# An antibody Fv against a Glassbacteria nucleotidyl transferase domain protein

The starting design was an antibody Fv that sat across a mostly helical face of the polymerase nucleotidyl transferase domain-containing protein from Candidatus Glassbacteria.

Target sequence: MDNRIKRVLAELKVKLTQQYGARLQGVYLFGSYARNEADEESDVDILVVLDRVESYSEAINRSSEAISEISLKYGLTISRVFSTDKQWREDPTLFFLNVREEAIPV

Starting design: VH: EVKLEESGGGLVQPGGSMKLSCVASGFTLKTFGANWVRQSPEKGLDWVAEILSFNDEAVTHYAESVKGRFTISRDDSKNSVYLQMNNLRPEDTGIYYCTPVYFYFDYWGQGTLVTVSA VL: DVVMTQTPLSLPVSLGDQASISCRSSQSLLISNGYNFLHWFLQKPGQSPKLLIYKASNRASGVPERFSGSGSGTDFTLKISRVEAEDLGVYFCSQDMGEPVTFGGGTKLEIK

Here is the predicted structure of the unmutated complex.
């Protein structure tokens, strides 16, 4: 994985840590960047794991400024998915099975 | 209260080596990263190096003028960052500051003076 | 690298005057949501730099209202409405839009 993408993701994790504090349990890269298959038009797909997700729209809204700023600064499209730690570890859906296979911790 | 304290500067001859230290309190360097920025009368402020984290591993970047000669590192147990400077040149002379990476350089230490002179 | 050019290099003033400092970048610092990655610092004699203004126009905590930042894209201005003795020192702009981070050469605000 490109060192530039590692730097971008490191900055993103810091901003998410500022927004969620102790609620933030982890950030994971998945999708084409995690598989080393990304091109210049690929989204940067991240899983944001929180201790709880009481409102998905609240989680989205809390991260929107940080995501938008980094996306625009670096010219990248960042796509985010939220889950609880339990879903991340145990959810049996194809999405989580696939993400657990390829995810890289940020 | 956020604090950064640099140390290890002094007088050194061209071609010499020196190691700077920076101890942080009030925030975690591993999480927020650190920069070295230097200041000289001739060149003003210029960024030297950064250390970040990805998957708990250090990710480092260097200014072209110091690449291959300087190494940034950290000791997470001491909340400290270091700058190993080798093959020093007179143009490396300056006050070296330690700053967090992500807060618009909102906290600076007092700096440590490095003088490279014959 | 993004070149940051400050004018003037030295700005002599009387206390109570308005002061205006210019910073120009060789590339745009603006992103499409309206933010500019341009920041201003004051370094008082014998001290390290301190943040005054971030993202072109936002005052850092504890910065008096007499300081204001304006501008967008490549042209930015720091204004001090009534200069006080504690405002004397060297002012720097910086950008963190382009890599690497770069700084202006400084503007010394000093008494006439």
């Amino acid at each position: 994985m490109d060192n530039r993408i590692k730097r971008v993701l490191a900055e993103l994790k810091v901003k998410l840590t500022q927004q969620y504090g102790a609620r933030l349990q982890g950030v994971y890269l998945f999708g084409s960047y995690a598989r080393n298959e990304a091109d210049e038009e690929s989204d940067v797909d991240i899983l944001v794991v929180l201790d709880r997700v009481e409102s998905y729209s609240e989680a989205i809204n809390r991260s929107s400024e940080a995501i938008s700023e980094i996306s625009l600064k670096y010219g990248l499209t960042i796509s985010r998915v939220f889950s609880t730690d339990k879903q991340w570890r145990e959810d049996p859906t194809l999405f989580f099975l696939n993400v657990r296979e390829e995810a890289i911790p940020v | 209260e956020v604090k950064l304290e640099e140390s290890g500067g002094g007088l050194v001859q061209p071609g010499g080596s020196m190691k700077l230290s920076c101890v942080a309190s009030g925030f975690t360097l591993k999480t927020f990263g650190a920069n070295w920025v230097r200041q000289s009368p001739e060149k003003g402020l210029d960024w030297v190096a950064e250390i970040l984290s990805f998957n708990d591993e250090a990710v480092t970047h260097y200014a072209e003028s110091v690449k291959g000669r300087f190494t940034i590192s950290r000791d997470d147990s001491k909340n400290s960052v270091y700058l190993q400077m080798n093959n020093l040149r007179p143009e490396d002379t300056g006050i070296y500051y330690c700053t967090p990476v992500y807060f618009y350089f909102d906290y600076w230490g007092q700096g440590t003076l490095v003088t490279v002179s014959a | 690298d993004v070149v940051m050019t400050q004018t003037p290099l030295s700005l002599p003033v009387s206390l109570g005057d308005q002061a205006s400092i210019s910073c120009r970048s060789s590339q745009s610092l603006l992103i499409s949501n309206g933010y500019n990655f341009l920041h201003w610092f004051l370094q008082k004699p014998g001290q390290s730099p301190k943040l005054l203004i971030y993202k072109a126009s936002n005052r850092a905590s504890g910065v008096p209202e007499r300081f204001s930042g304006s501008g967008s894209g490549t042209d930015f201005t720091l204004k001090i409405s009534r200069v006080e003795a504690e405002d004397l020192g060297v002012y720097f702009c910086s950008q963190d839009m382009g890599e690497p981070v770069t700084f202006g050469g400084g503007t010394k605000l000093e008494i006439k």

All structures and outcomes here were computed rather than measured, so real binding may differ. Numbering is sequential along each chain; antibody residues are marked VH or VL, and all others belong to the target.

VH covered the target's first helix and C-terminal tail. VH Phe54 nestled among Met1, Lys6, Leu9, Ile104 and Val106, VH Glu50 formed a salt bridge with Arg7, and VH Tyr102 lay against Glu11 and Val14. VL faced another helix, meeting Glu65, Glu69, Leu72 and Lys73. Each design was made from the best one so far, called the parent sequence.

## CDR-L3 and the heavy-chain loops

The first design carried VL M97A, and predicted binding was weaker. VL Met97 had rested against Lys73, which alanine hardly reached. VL Tyr35 also lost its hydrogen bond to Glu65 and VH Phe103 left Gln18, so the cost may have extended beyond the shortened side chain.

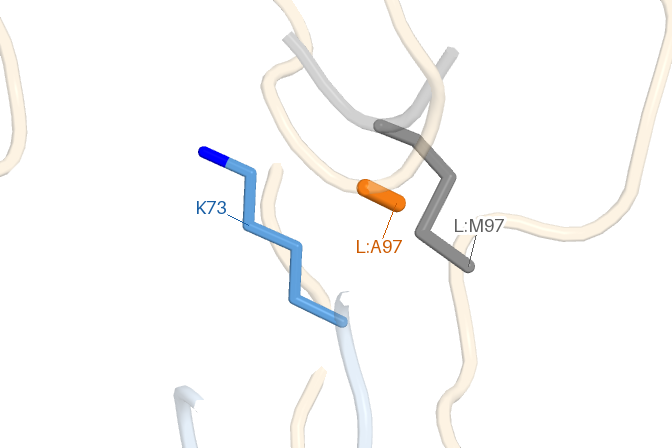
VL M97A beside Lys73, with the old side chain in gray, the new one in orange and the target residue in blue. Throughout, dashed lines are the polar contacts of just the one model drawn; some don't hold up in repeat predictions, and the text doesn't count them.

Combining VH T31L, L52I and N55D with VL F37M was strongly disfavored by the calculation. In the parent sequence, VH Leu52 touched Ala10, VH Asn55 touched Pro105, and VL Phe37 spanned Glu69 and Lys73. The edited Fv could not be placed reliably, leaving no contacts to explain the drop.

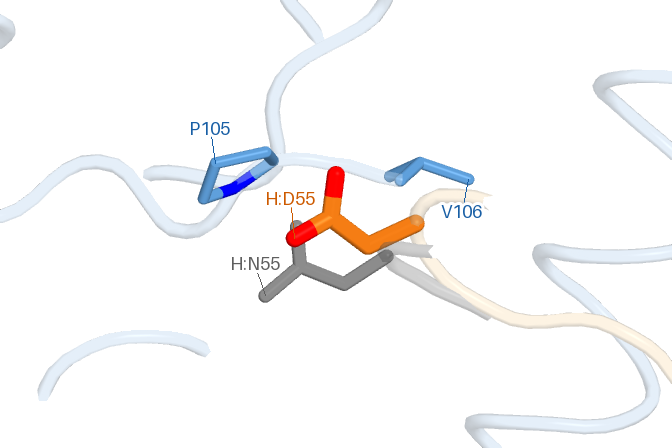
VH N55D with target Pro105 and Val106.

VH L52Q with Y102L scored below the parent sequence. The glutamine still met Ala10, and the leucine still met Glu11 and Val14, but the tyrosine's hydrogen bond to the Glu11 backbone was gone. Either that loss or placing a polar amide against Ala10 could have been responsible.

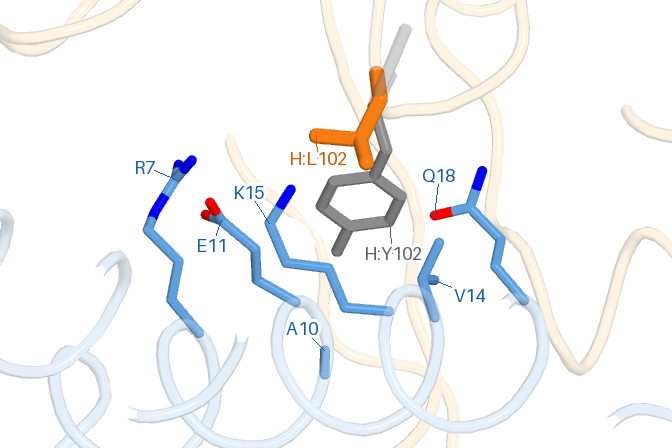
VH Y102L with the target helix around Glu11 and Val14.

With VH E50Q and N55T, predicted binding was much weaker. The neutral glutamine gave up the Arg7 salt bridge, while the threonine touched Val106 as well as Pro105. Contacts with Val14, Glu65 and Leu72 were lost elsewhere, so the missing charge was only one possible cause.

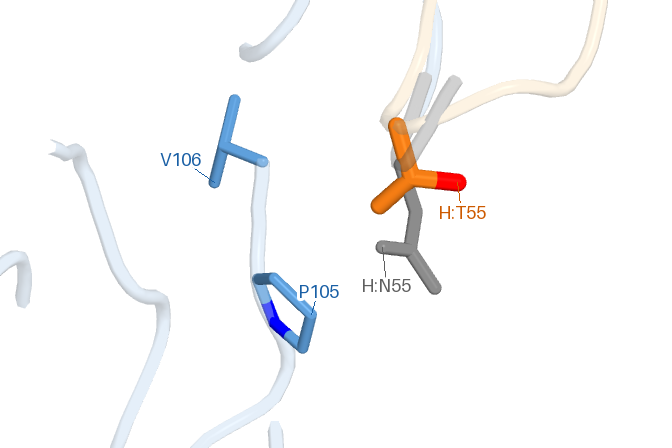
VH N55T next to target Pro105 and Val106.

VH N55K plus Y102V scored far below the parent sequence, which was still the starting design. These edits put a long, charged side chain at the Pro105 contact and removed the ring lying on Glu11 and Val14. No trustworthy binding geometry emerged, so the cause stayed unresolved.

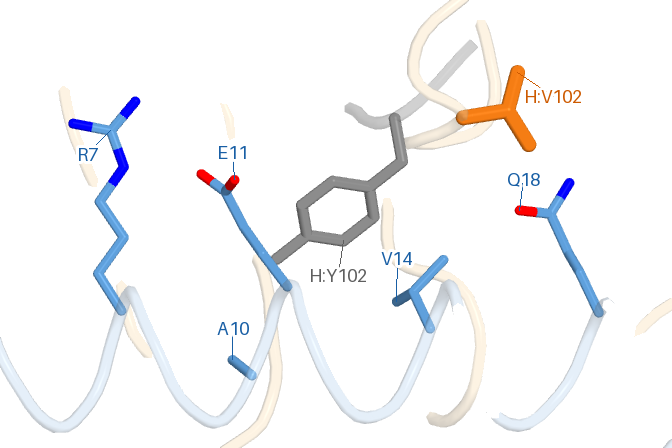
VH Y102V with target residues including Glu11, Val14 and Gln18.

## CDR-L1 and the helix around Glu69

VH V101L with VL Y35N was favored by the calculation and became the parent sequence. VL Tyr35 had hydrogen-bonded to Glu65, whereas the shorter asparagine bonded to Glu69, one helical turn along. Neither residue at VH 101 made a steady target contact, but VH Asn55 gained contact with Ile104 and a backbone-to-backbone hydrogen bond with Pro105. The pair may have seated the whole Fv better.

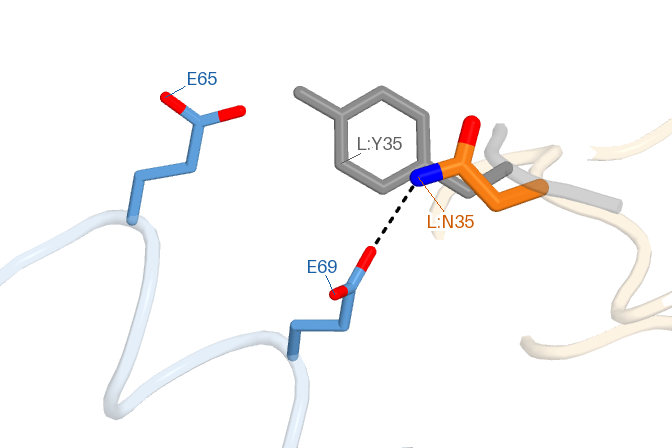
VL Y35N with target Glu65 and Glu69.

VL I31V alone was expected to reduce affinity. Isoleucine had reached both Glu69 and Leu72, but valine, one carbon smaller, kept only Leu72. The new VH Asn55 contacts also vanished, suggesting that a small trim could be felt across the interface.

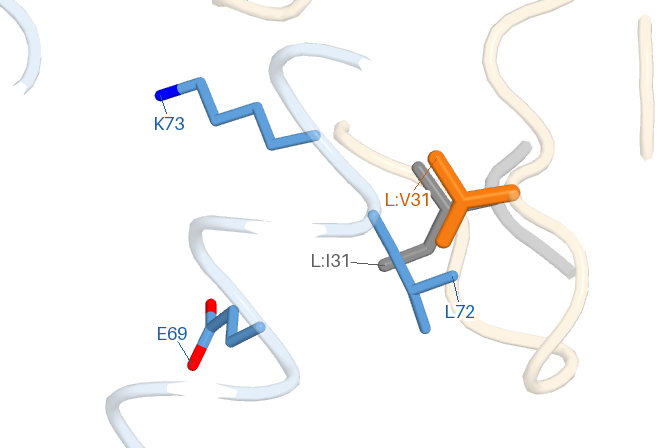
VL I31V near target Glu69, Leu72 and Lys73.

The next design joined VH T31I and F32L to VL I31L and N35Y, and its predicted binding was far weaker. VH Ile31 picked up Thr17, but VH Leu32 only grazed Val14, where phenylalanine had covered both residues. VL Leu31 lost Glu69, and the restored VL Tyr35 found no stable partner. Thinner contact with both helices was a plausible cause.

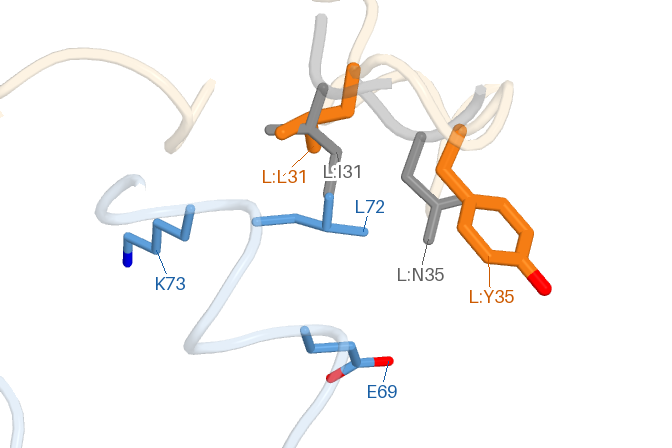
VL I31L and N35Y with target Glu69, Leu72 and Lys73.

The calculation also disfavored VL I31T with F37K. The lysine formed a salt bridge with Glu69, but lacked the phenylalanine's Lys73 contact and came close to the positive Lys15. In the shifted pose, the threonine merely brushed Glu69 and Leu72. Repulsion and looser packing may have outweighed the new ion pair.

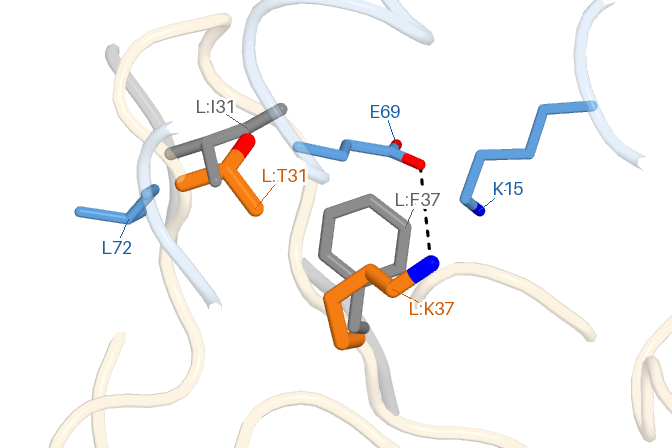
VL F37K and I31T with target Lys15, Glu69 and Leu72, the old binder overlaid on the new pose.

## CDR-H3 and the surface around Val14

VH T31E and Y102P, together with VL F37Q and M97L, left predicted binding about unchanged and were not kept. The Fv moved, with the proline meeting Gln18 where tyrosine had met Val14, while VH Glu31 stayed peripheral. VL Gln37 hydrogen-bonded to Glu69 and VL Leu97 reached Leu72, perhaps offsetting the lost Val14 packing.

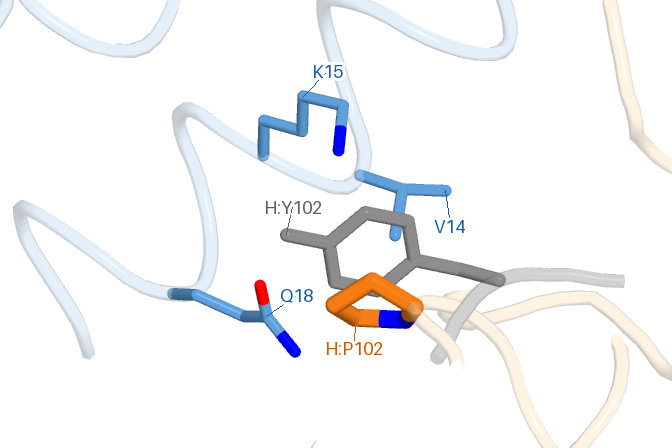
VH Y102P with target Val14, Lys15 and Gln18.

VH Y102I on its own was expected to enhance affinity, and it was carried forward. In the parent sequence, the tyrosine no longer bonded to Glu11 and simply leaned on Val14, as the isoleucine now did. A compact aliphatic group may have suited that nonpolar spot better, though the contacts alone did not explain the gain.

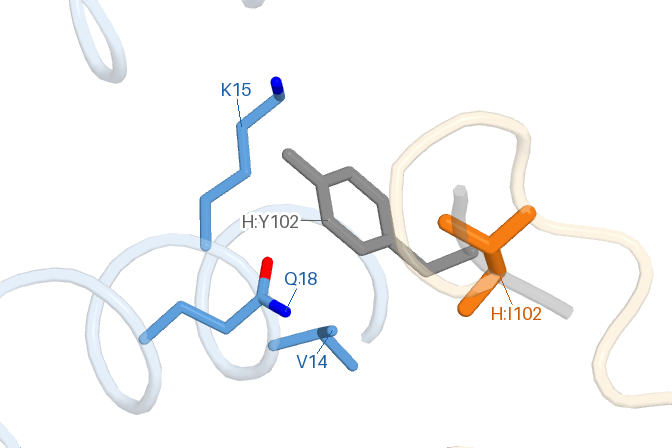
VH Y102I beside target Val14, Lys15 and Gln18.

## The light-chain loops around Leu72 and Lys73

VL D96L scored about level with the parent sequence and was not adopted. The aspartate had held Lys73 through a salt bridge and a backbone hydrogen bond, while leucine made no lasting contact. The pose shifted and VH Glu50 lost its Arg7 bridge, but new packing by VH Leu52 on Glu11 and VH Val59 on Lys6 and Arg7 may have compensated.

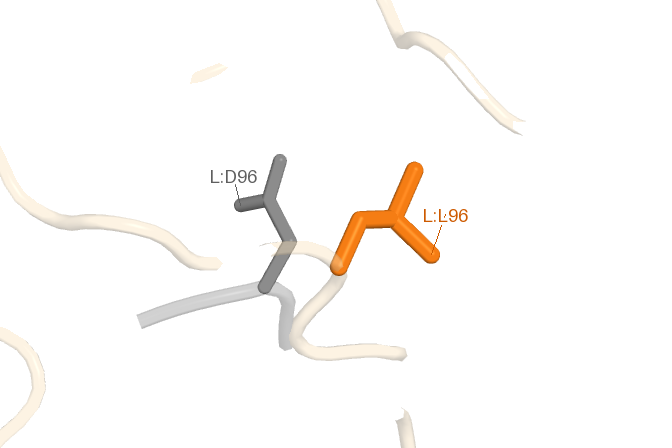
VL D96L, with the old binder overlaid on the new pose and no target residue near enough to draw.

With VL I31T, F37L, M97A and P100H, predicted binding was stronger, giving a new parent sequence. As the Fv repositioned, VL Thr31 met Ser68 and Glu69 instead of Glu69 and Leu72. VL Leu37 kept Glu69 but released Lys73, VL Ala97 traded Lys73 for Leu72, and VL His100 just reached Arg7. Both VL I31T and M97A had appeared in disfavored designs, so their value probably depended on their neighbors and the pose.

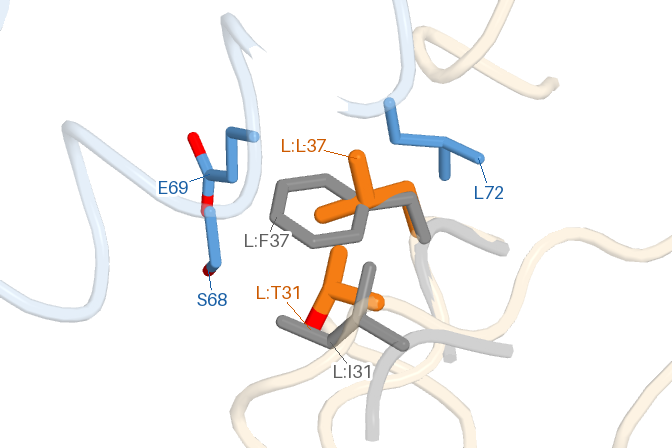
VL I31T and F37L with target Ser68, Glu69 and Leu72, the old binder overlaid on the new pose.

## Charged neighbors and the patch at the target's termini

Adding VH L101K and VL G98D made no clear difference to the calculation, so the parent sequence stayed. VH Leu101 had only skimmed Glu11 and Val14. The lysine paired with Glu11 but also approached Lys73, where repulsion may have canceled the benefit. VL Asp98 engaged Lys73 no more than glycine had, and VH Glu50 lost its bridge to Arg7.

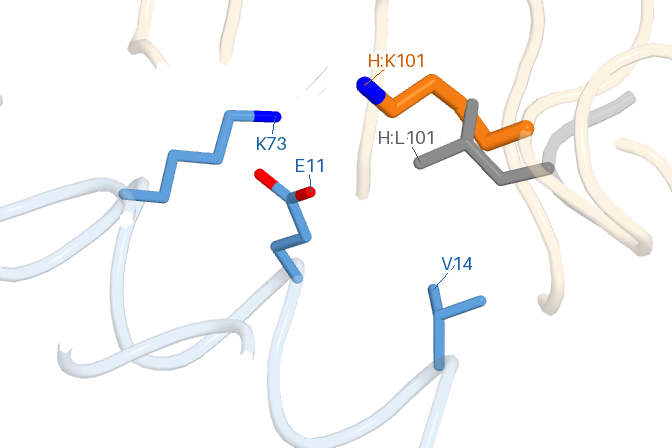
VH L101K among target Glu11, Val14 and Lys73.

VH S53A and F54Y, combined with VL S28Y and L30V, were expected to reduce affinity. VH Tyr54 kept most of the phenylalanine's partners but lost Ile104, and VH Asn55 came away from Pro105. The other edited positions had little target contact before or after. The added hydroxyl may have fitted poorly in this largely nonpolar patch, although it was never tested alone.

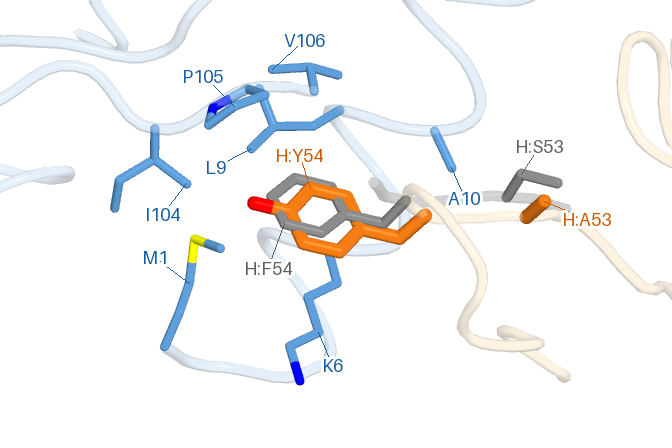
VH F54Y and S53A with target residues including Met1, Leu9, Ile104 and Val106.

For VL D96S, predicted binding was essentially the same, and the edit was not retained. Aspartate and serine both made only glancing contact with Lys73 in this pose, so there was probably little to lose. The bridge from VH Glu50 to Arg7 again disappeared without an evident penalty.

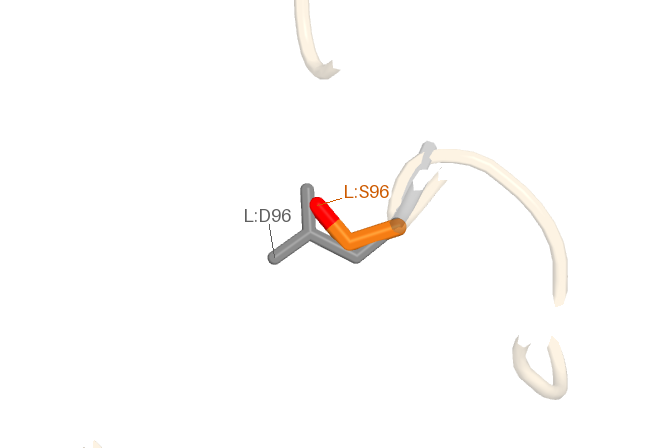
VL D96S, with no target residue close enough to be shown.

## What the target wants from a binder

The best design overall carried VH V101L and Y102I with VL I31T, Y35N, F37L, M97A and P100H. It scored far above the starting design, and its interface was predicted with confidence.

Final design: VH: EVKLEESGGGLVQPGGSMKLSCVASGFTLKTFGANWVRQSPEKGLDWVAEILSFNDEAVTHYAESVKGRFTISRDDSKNSVYLQMNNLRPEDTGIYYCTPLIFYFDYWGQGTLVTVSA VL: DVVMTQTPLSLPVSLGDQASISCRSSQSLLTSNGNNLLHWFLQKPGQSPKLLIYKASNRASGVPERFSGSGSGTDFTLKISRVEAEDLGVYFCSQDAGEHVTFGGGTKLEIK

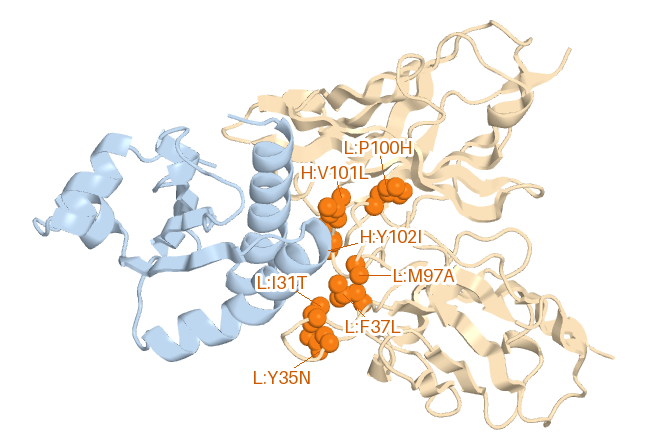
The whole final complex, with the target in pale blue, the binder in pale orange and side chains that differ from the start as orange spheres.

On VH, the predictions favored nonpolar packing: VH Phe54 where the target's termini met, VH Leu52 over Ala10 and Glu11, and VH Phe32 on Thr17 and Gln18. Isoleucine at VH 102 was the only gain traced to a single edit, although it was not a main contact in the final pose. VH Asn55 stayed beside Pro105, and every design replacing it scored far lower, always with other edits present.

On VL, the predictions favored smaller side chains along the Ser64 to Leu72 stretch when introduced in combination: polar VL Thr31 and VL Asn35, and nonpolar VL Leu37 and VL Ala97. Complementary charges completed the interface, with VH Glu50 at Arg7, VL Glu99 at Arg4 and Arg7, and VL Lys55 at Glu65. Individual salt bridges were a poor guide, however, since several came and went with little net effect.

The calculations argued against trimming VL 31 or VL 97 in isolation and, less directly, against replacing VH Phe32, VH Glu50 or VH Phe54. Lysines placed near the target's Lys15 or Lys73 brought no predicted gain, even when they found an acidic partner. Overall, they favored keeping the heavy chain's nonpolar core contacts while adjusting the light chain's side chains as a group.